Researcher: The target is SsrA-binding protein, with this sequence: MAPKGSQRVVNKIVAENRKARFNYEIIDTYEAGLVLTGTEVKSLREGKANIAESYASDEGDEIWLINSHLPEYLQANRFNHEPRRRRKLLLNKREINRLRAGINRDGMTLVPLKVYFNEKGRAKLELALAKGKKLHDKRETEKERDWNRQKSRLLKGNSQ

The starting antibody Fv is: VH: EVQLVESGGGLVQPGGSLRLSCAASGFTVYNHHIHWVRQAPGKGLEWVAYIYPLKNSKSYADSVKGRFTISADTSKNTAYLQMNSLRAEDTAVYYCARDPPKKTGGRLRASLGGFDYWGQGTLVTVSS VL: DIQMTQSPSSLSASVGDRVTITCRASQSVSNWLAWYQQKPGKAPKLLIYSASSLQSGVPSRFSGSRSGTDFTLTISSLQPEDFATYYCQQYSSLPLTFGQGTKVEIK

Predicted complex (target, then binder):
């Protein structure tokens, strides 16, 4: 078996958001990059991250991971990262357009599922395009309509 | 119009409990970050916690983690701060504050800072 | 935690003066910084977000700027109603942290 000699390190999972599958119907998933500092990469390689209380924020052509916890890297001498720093996600233009279409057209939301190292040894986030399982509740639907109106007013109220 | 009204403050002994309420009107709590910020007498501002019900997300300052619980009842459009095992250093005016999305450079930032509306505050005194 | 250090702790100035308050972050916070004004017995009021964006309804004499980890709130022509304590707040990382405050007194 030729592949066995190369040591398979595919999808070395560091952290999972296990509650996501109870709260959301997963429609599609994407592999997103993470903009990390050097100490954050080293911290992830030690295997102690927590994304259970994190969320992904759709901010136009940027997507950000909020409230993810990457512990300090204990071997750093002078400077370390803040464990709950906001972290930018990396997706190509086509992926961003598809996510935004799902959000705007189909009322879907973004959910972080897991942080892992891929086949190339790079840190990645599995990001889901999902629906909340309570979207059928009329009160939740009205609250989503209010949110969409507020977003629309904010975007329209600013001129260039 | 946007309003936040805190209630539930008072005098309590060390080790006691209080539940603060933040009743919101003019916007929906479900779709906003709601924060608690406290200010000890004669001192500066200290962030305590947030809740973002839409994403089922919350976080706490280390000084209160394990003792305080933030929650929301979206049917009452109200956020809560349950404070247990109170200590003298928890004595402060407690504000709730709204943290809305903001447009910056053509992007709609979800925020987590820049609190545009604050309640009047409710005083919590922890004393023997 | 990111420490926010304000200077000066207090200042006195005359109506019409240009007042500058500085806030230094212990590490980079990018443009994730807000400024608040607080008058005695009142809740804080948002002045500036994203380092330099003026909040709606705030007079144009207030402005914010950034140089690296140093942030500046400027009041171009101090008015009697600007007597207050001013706070900066970083929101790059949780926990959110405030500066210790700068008290501005009108002569």
């Amino acid at each position: 078996m030729a592949p066995k000699g190369s040591q398979r390190v595919v999808n070395k999972i560091v952290a999972e958001n296990r509650k996501a599958r109870f709260n959301y119907e997963i429609i599609d998933t994407y592999e997103a990059g993470l903009v990390l500092t050097g100490t954050e990469v080293k911290s992830l390689r030690e295997g102690k991250a927590n994304i259970a209380e994190s969320y992904a924020s759709d901010e136009g052509d940027e997507i950000w991971l909020i409230n993810s916890h990457l512990p300090e890297y204990l071997q750093a001498n002078r400077f370390n990262h803040e464990p709950r720093r906001r972290r930018k996600l990396l997706l190509n233009k086509r992926e961003i357009n598809r996510l935004r279409a799902g959000i705007n057209r189909d009322g879907m939301t973004l959910v972080p599922l897991k942080v892992y190292f891929n086949e190339k040894g790079r840190a990645k986030l599995e990001l889901a395009l999902a629906k909340g399982k309570k979207l059928h509740d009329k009160r939740e639907t009205e609250k989503e309509r209010d949110w969409n109106r507020q977003k629309s007013r904010l975007l329209k109220g600013n001129s260039q | 119009e946007v309003q936040l009204v805190e209630s539930g403050g008072g005098l309590v002994q060390p080790g006691g409990s209080l539940r603060l309420s933040c009743a919101a009107s003019g916007f929906t709590v479900y779709n906003h970050h709601i924060h608690w910020v406290r200010q000890a007498p004669g001192k500066g501002l200290e962030w305590v916690a947030y809740i973002y019900p839409l994403k089922n997300s919350k976080s706490y300052a280390d000084s209160v983690k394990g003792r305080f619980t933030i929650s929301a009842d979206t049917s009452k459009n109200t956020a809560y701060l349950q404070m247990n095992s109170l200590r003298a250093e928890d004595t402060a005016v407690y504000y709730c504050a709204r943290d809305p999305p903001k447009k910056t450079g053509g992007r709609l930032r979800a925020s987590l800072g820049g609190f545009d509306y604050w309640g009047q505050g409710t005083l919590v005194t922890v004393s023997s | 935690d990111i420490q926010m250090t304000q200077s000066p702790s207090s200042l006195s100035a005359s109506v019409g003066d240009r007042v500058t308050i500085t806030c230094r972050a212990s590490q980079s916070v990018s443009n994730w910084l807000a400024w608040y004004q607080q008058k005695p017995g009142k809740a804080p009021k948002l002045l500036i977000y994203s380092a330099s964006s003026l909040q709606s309804g705030v007079p144009s004499r207030f402005s914010g700027s950034r140089s690296g980890t140093d942030f500046t709130l400027t009041i171009s022509s101090l008015q009697p109603e600007d007597f207050a304590t001013y706070y900066c707040q970083q929101y790059s990382s949780l926990p959110l942290t405030f500066g210790q405050g700068t008290k501005v007194e009108i002569k």

Modeller: All structures and effects on binding here are computed predictions, not measurements.

Researcher: Numbering runs sequentially along each chain, with H: and L: marking the antibody's heavy and light chains and target residues left unprefixed. What happens with H:Ala110Asn and L:Leu94Asp?

Modeller: The calculation strongly disfavors them. H:Ala110 only grazes Ser57 and Glu59, while L:Leu94 rests against Asn67 and Arg84 and shares a backbone hydrogen bond with Arg84. The variant cannot be placed reliably. Aspartate may be a poor replacement for that nonpolar contact, even beside an arginine, but either substitution could be responsible. The start remains the working design.

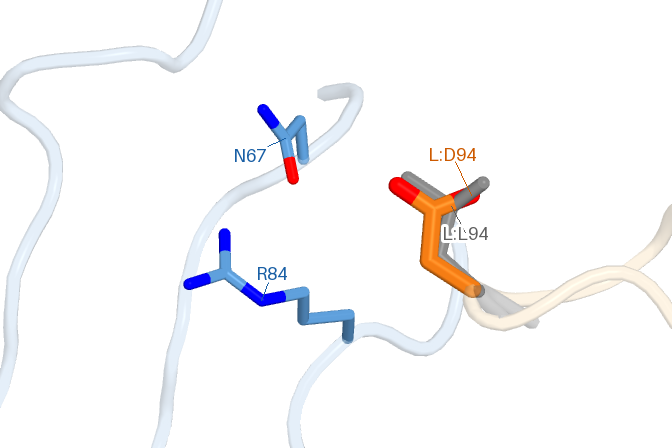
L:Leu94Asp is overlaid on the earlier pose near Asn67 and Arg84, with the old side chain gray, the new one orange and target residues blue. Here and below, any dashes link polar atoms that lie close in one sampled model; the text goes by what most predictions agree on, which may be fewer bonds.

Researcher: What about H:Leu108Tyr with L:Ser93Tyr?

Modeller: The modelled interaction gets much weaker. H:Leu108 lies against Lys151 and Leu154, and L:Ser93 against Glu82. The rings may be too bulky for one or both sites, though there is no dependable pose to show it.

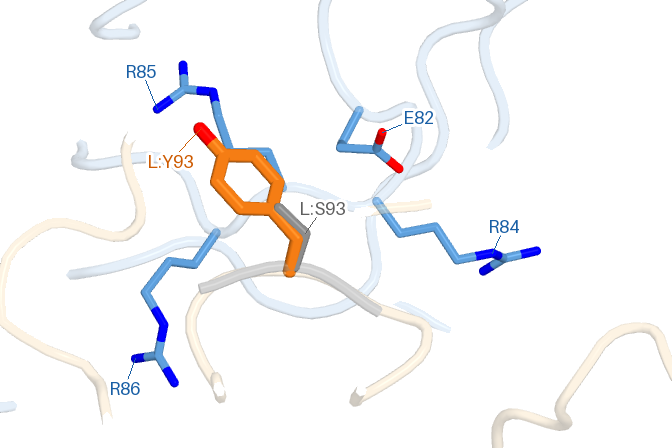
L:Ser93Tyr is overlaid on the earlier pose beside Glu82, Arg84, Arg85 and Arg86.

Researcher: And L:Leu94Phe alone?

Modeller: It is expected to hurt. The ring, in CDR-L3, still touches Asn67 and Arg84, but the backbone hydrogen bond to Arg84 disappears. The antibody shifts, and H:Lys55 loses its hydrogen bond to the Ala56 backbone. In this setting the larger side chain seems to disturb how the loop sits.

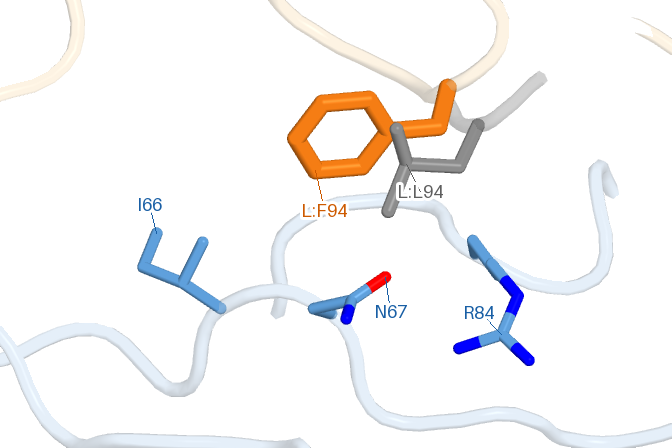
L:Leu94Phe is shown with Ile66, Asn67 and Arg84.

Researcher: Suppose L:Leu94Phe comes with L:Ser92Asn.

Modeller: That pair is favored and becomes the working design. L:Phe94 now keeps the Arg84 backbone bond and reaches Ile66 as well as Asn67 and Arg84, although H:Lys55 still loses its bond to Ala56. Only L:Asn92 separates this from the previous design, yet it makes the same backbone bond to Arg86 as serine, so its own contacts don't explain the reversal. It may help the loop accommodate the ring.

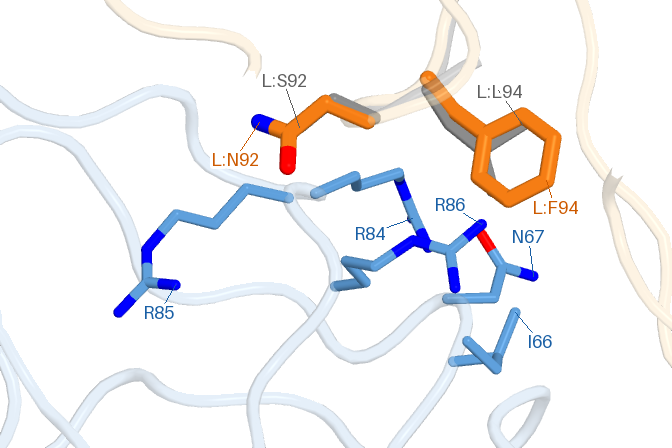
L:Leu94Phe and L:Ser92Asn are shown with Ile66, Asn67, Arg84, Arg85 and Arg86.

Researcher: How do H:Lys55Ala and L:Ser30Tyr fare?

Modeller: The modelled interaction gets stronger, and both are kept. In CDR-H2, H:Lys55 hydrogen-bonds to Thr109 and the Leu110 backbone. Alanine gives those up, stays against Tyr55 and bonds to Tyr24 through its backbone. The pose moves, bringing H:Leu54 onto Gly107 and Thr109 and H:Asn56 onto Asn23, while H:Ser111 loses a hydrogen bond to Glu59. In CDR-L1, L:Tyr30 meets Trp64, where serine has no steady contact. A shorter side chain may let CDR-H2 settle closer, but the credit cannot be divided.

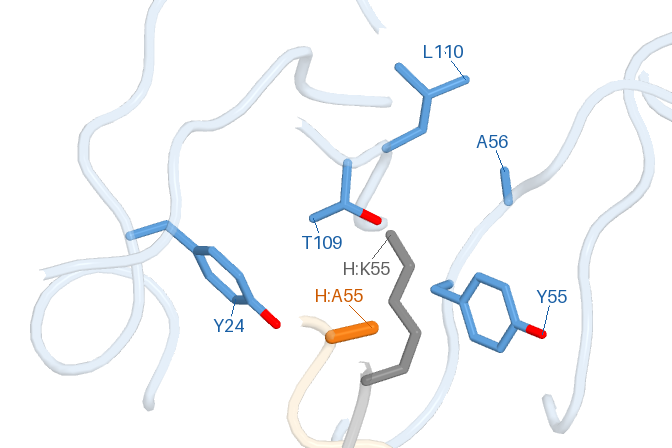
H:Lys55Ala is shown with Tyr24, Tyr55, Ala56, Thr109 and Leu110.

Researcher: What does L:Trp32Glu do?

Modeller: It is expected to hurt badly. This CDR-L1 tryptophan lies against Trp64 and Arg86, and a broad aromatic face suits both another ring and an arginine. With glutamate, no reliable complex emerges. An opposite charge near Arg86 apparently cannot replace that surface.

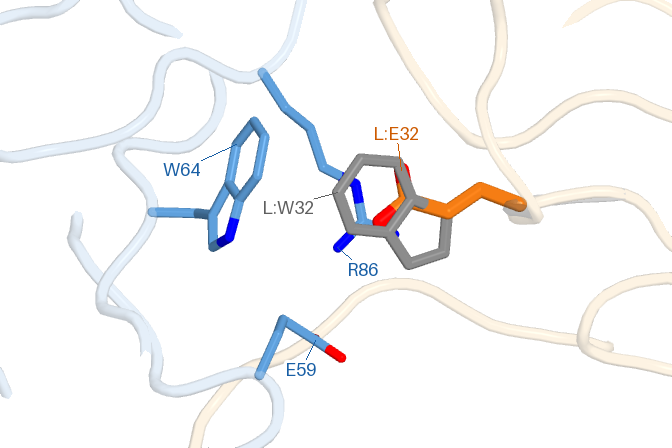
L:Trp32Glu is overlaid on the earlier pose near Glu59, Trp64 and Arg86.

Researcher: And H:Leu54Ile?

Modeller: The predicted interaction is essentially unchanged, so leucine stays. Isoleucine covers Gly107 and Thr109 too, and adds a hydrogen bond from its backbone to Tyr24. Elsewhere, H:His33 gains packing against Tyr55 and H:Ser111 regains Glu59, while H:Asn56 leaves Asn23. These similarly sized nonpolar residues seem to do much the same job.

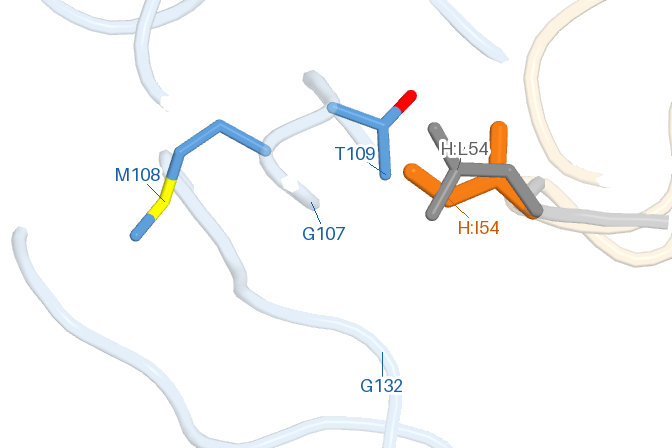
H:Leu54Ile is shown with Gly107, Met108, Thr109 and Gly132.

Researcher: What comes of H:Arg109Phe with L:Asn92Asp?

Modeller: This design is strongly disfavored. In the working design, H:Arg109 of CDR-H3 forms a salt bridge with Asp58 and leans on Ile103, whereas phenylalanine merely brushes Arg105. L:Asp92 loses the Arg86 backbone bond and holds no steady contact. As the antibody shifts, H:Leu54 and H:Asn56 lose their packing too. Both substituted sites let go, so either could drive the loss.

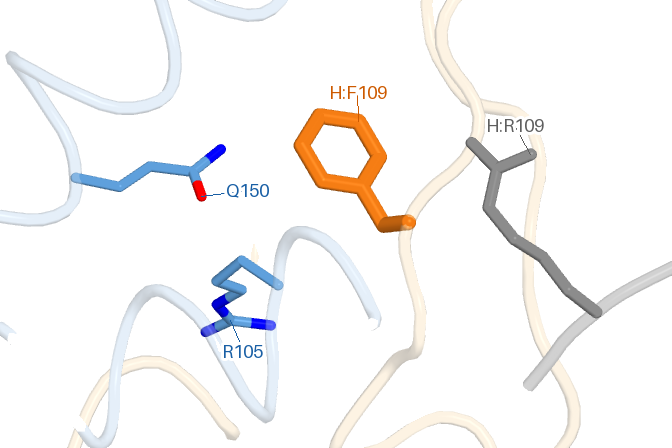
H:Arg109Phe is shown near Arg105 and Gln150, with the old binder overlaid on the new pose.

Researcher: And H:Arg109Ile with L:Asn92Asp?

Modeller: The modelled interaction again gets far weaker, this time without a trustworthy pose. Isoleucine is nonpolar and cannot reproduce the Asp58 salt bridge. Still, L:Asn92Asp is common to both designs and may itself unsettle the pairing with Arg86.

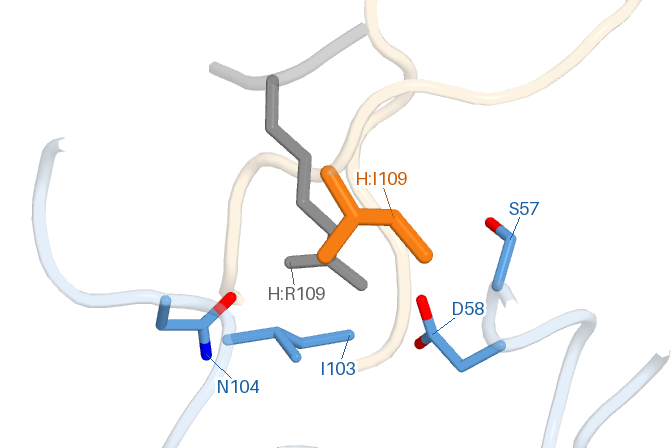
H:Arg109Ile is overlaid on the earlier pose near Ser57, Asp58, Ile103 and Asn104.

Researcher: What if H:Arg109Ile is paired with H:Ala55Asp?

Modeller: The calculation heavily disfavors that too, and the placement is uncertain. Losing the arginine is a recurring suspect, but aspartate also puts a charge where H:Ala55 sits by the aromatic Tyr24 and Tyr55, which could carry its own cost.

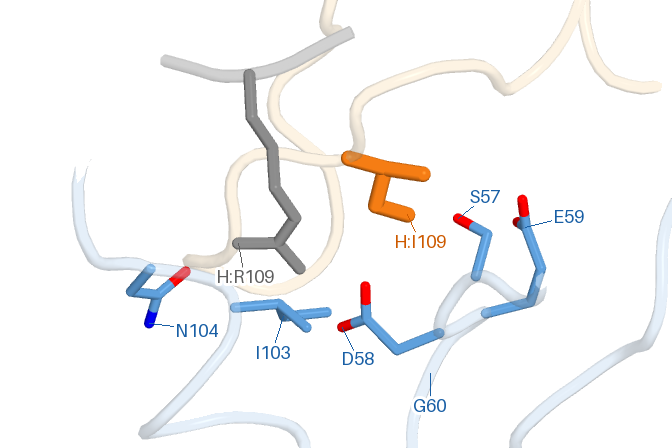
H:Arg109Ile is overlaid on the earlier pose beside Asp58, Glu59, Ile103 and Asn104.

Researcher: How about H:Leu112Tyr and L:Ser93Tyr?

Modeller: They are expected to hurt a great deal. H:Leu112 touches Arg86 and hydrogen-bonds to it through its backbone, while L:Ser93 now rests on Arg85. Tyrosines might crowd this stretch, though the variant's geometry is unresolved. Both designs containing L:Ser93Tyr fare poorly, but neither isolates it.

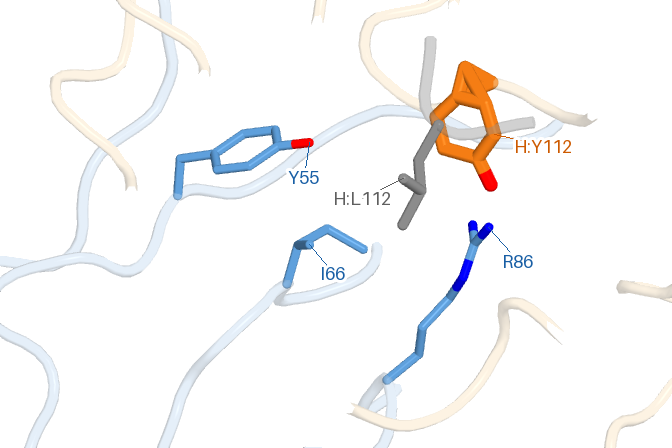
H:Leu112Tyr is overlaid on the earlier pose near Tyr55, Ile66 and Arg86.

Researcher: What is the effect of H:Tyr52Trp with H:Arg109Tyr?

Modeller: The modelled interaction weakens. H:Trp52 meets Tyr55 as the original tyrosine does, but H:Tyr109 only skims Asp58, losing the salt bridge and the Ile103 contact. The pose changes, and H:Leu54 and H:Asn56 lose their packing. The contacts point toward the missing arginine, without clearing the tryptophan.

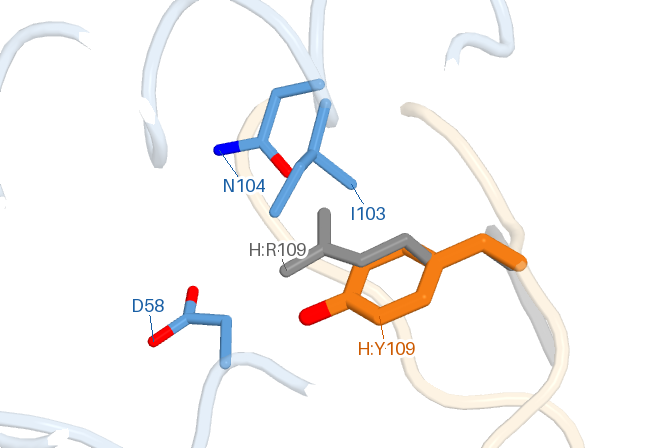
H:Arg109Tyr is shown near Asp58, Ile103 and Asn104, with the old binder overlaid on the new pose.

Researcher: And H:Ser57Asn?

Modeller: It is strongly disfavored. Asparagine retains serine's hydrogen bond to the Glu53 backbone but loses its contact with Tyr55. The antibody moves, pulling H:Tyr52 and H:Ala55 off Tyr55 and H:Asn56 off Asn23. New contacts of H:His33 with Tyr55, H:Ser59 with Glu53 and H:Arg109 with Asp58 do not compensate. Even modest extra bulk here seems to disrupt the cluster around Tyr55.

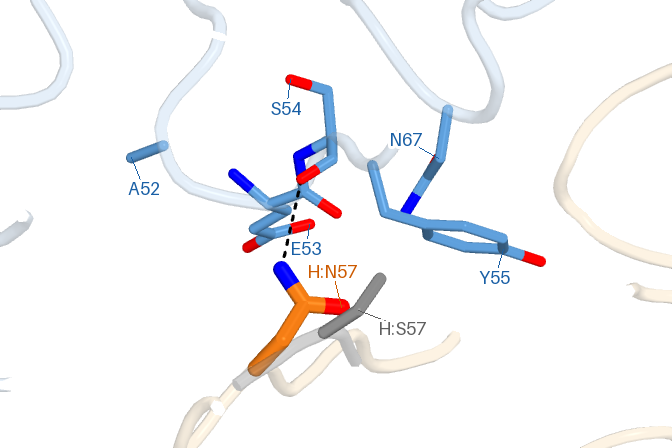
H:Ser57Asn is shown with Ala52, Glu53, Ser54, Tyr55 and Asn67.

Researcher: What happens with H:Ser59His and L:Phe94Asn?

Modeller: A much weaker interaction is predicted. Histidine trades the hydrogen bond between H:Ser59 and Asn67 for bonding and packing with Arg84. L:Asn94 hydrogen-bonds to Asn67 and still touches Arg84, but the ring's packing against Asn67 and the Arg84 backbone bond are gone. The new polar contacts appear to be worth less than those they replace.

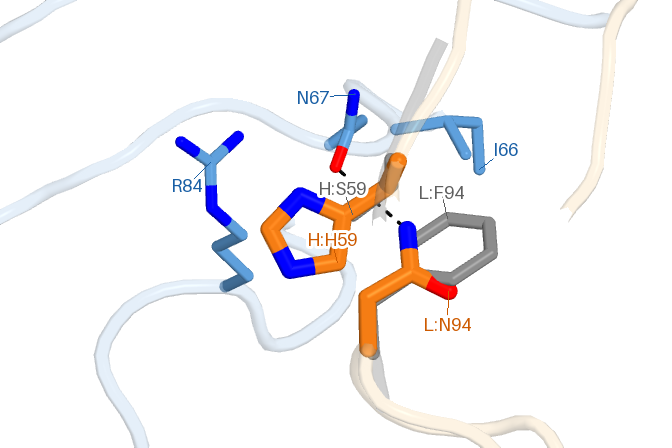
L:Phe94Asn and H:Ser59His are shown with Ile66, Asn67 and Arg84.

Researcher: What about L:Asn92Phe?

Modeller: The calculation favors it, and it joins the working design. The backbone bond to Arg86 survives, and the ring adds packing against Arg85 and Arg86. Next door, L:Ser93 gains a hydrogen bond to the Arg85 backbone. Arginine's long chain and flat charged tip both suit an aromatic neighbour, which plausibly explains the gain.

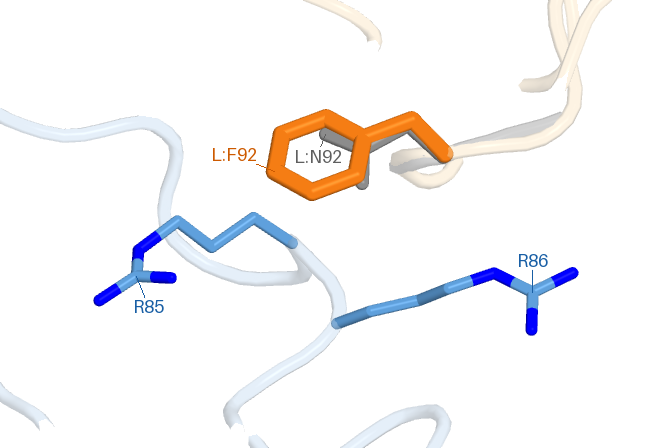
L:Asn92Phe is shown with Arg85 and Arg86.

Researcher: And H:Leu54Trp?

Modeller: That is expected to hurt. Tryptophan keeps the contacts leucine now makes with Tyr24, Gly107 and Thr109, but the pose shifts and H:Asn56 loses its hold on Asn23 and Tyr24. Since isoleucine is tolerated, size is the likely problem.

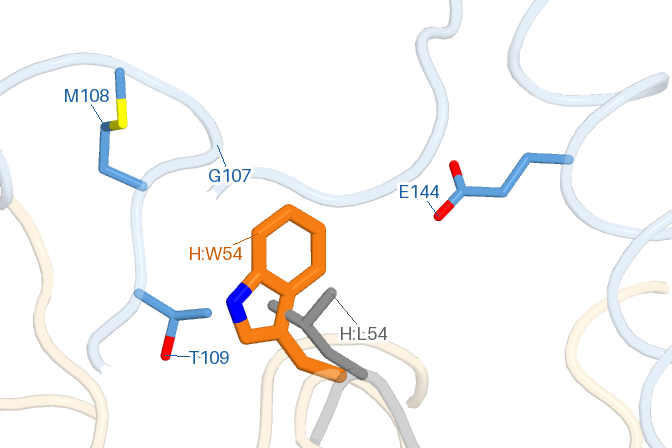
H:Leu54Trp is shown near Gly107, Met108, Thr109 and Glu144, with the old binder overlaid on the new pose.

Researcher: How do L:Ser93Glu and L:Phe94Glu fare?

Modeller: The modelled interaction gets far weaker. The existing residues lie against Arg84 and Arg85 and hydrogen-bond to their backbones, with L:Phe94 also covering Asn67. Glutamates look complementary to this basic loop, yet give no credible pose. Losing the ring, or repulsion from nearby Glu82, may outweigh any attraction.

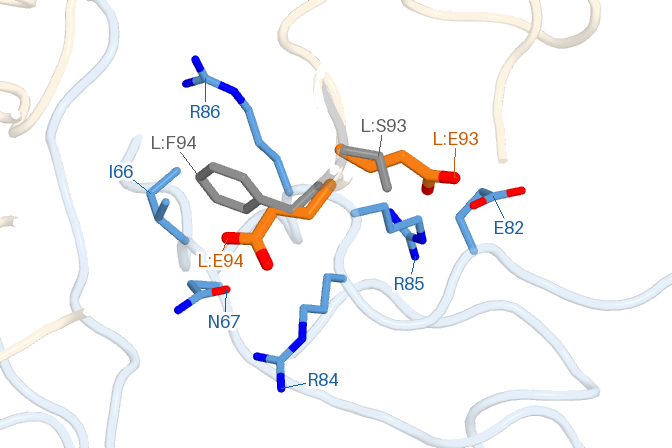
L:Phe94Glu and L:Ser93Glu are overlaid on the earlier pose near Asn67, Glu82, Arg84, Arg85 and Arg86.

Researcher: Which design comes out best overall?

Modeller: The one carrying H:Lys55Ala, L:Ser30Tyr, L:Ser92Phe and L:Leu94Phe relative to the start. It is strongly favored over the starting design, and its interface is predicted with confidence, although the contact between L:Tyr30 and Trp64 does not persist.

Its sequence is: VH: EVQLVESGGGLVQPGGSLRLSCAASGFTVYNHHIHWVRQAPGKGLEWVAYIYPLANSKSYADSVKGRFTISADTSKNTAYLQMNSLRAEDTAVYYCARDPPKKTGGRLRASLGGFDYWGQGTLVTVSS VL: DIQMTQSPSSLSASVGDRVTITCRASQSVYNWLAWYQQKPGKAPKLLIYSASSLQSGVPSRFSGSRSGTDFTLTISSLQPEDFATYYCQQYFSFPLTFGQGTKVEIK

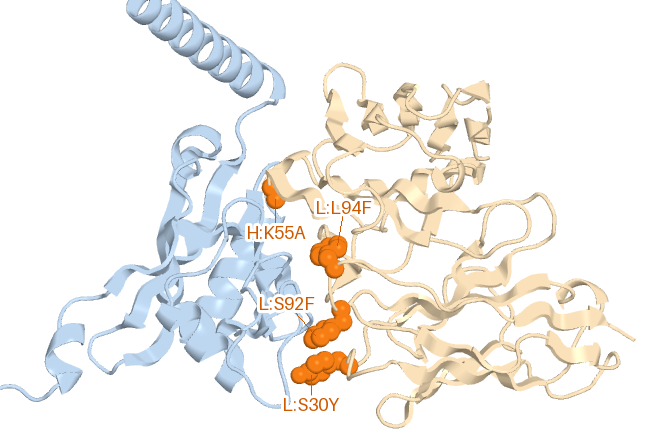
The whole complex is shown with the target pale blue, the binder pale orange and side chains that differ from the start as orange spheres.

Researcher: So what does this target want from a binder?

Modeller: Along Arg84 to Arg86, the predictions favor backbone hydrogen bonds surrounded by aromatic surface: L:Trp32, L:Phe92 and L:Phe94, with the small L:Ser93 between the phenylalanines. The ring at L:94 depends on context, being disfavored while L:92 is serine.

Around Tyr55, they favor the rings of H:His33 and H:Tyr52 alongside the small H:Ala55 and H:Ser57, with leucine or isoleucine at H:54 against Gly107 and Thr109. They also favor keeping H:Arg109 opposite Asp58, though every replacement there comes with another substitution.

The calculations argue against extra bulk at H:54, H:57 and probably L:93. They also disfavor every design that puts an acidic residue at L:32, L:92, L:93 or L:94, suggesting that this arginine-rich loop rewards packing and backbone pairing more than simple charge matching.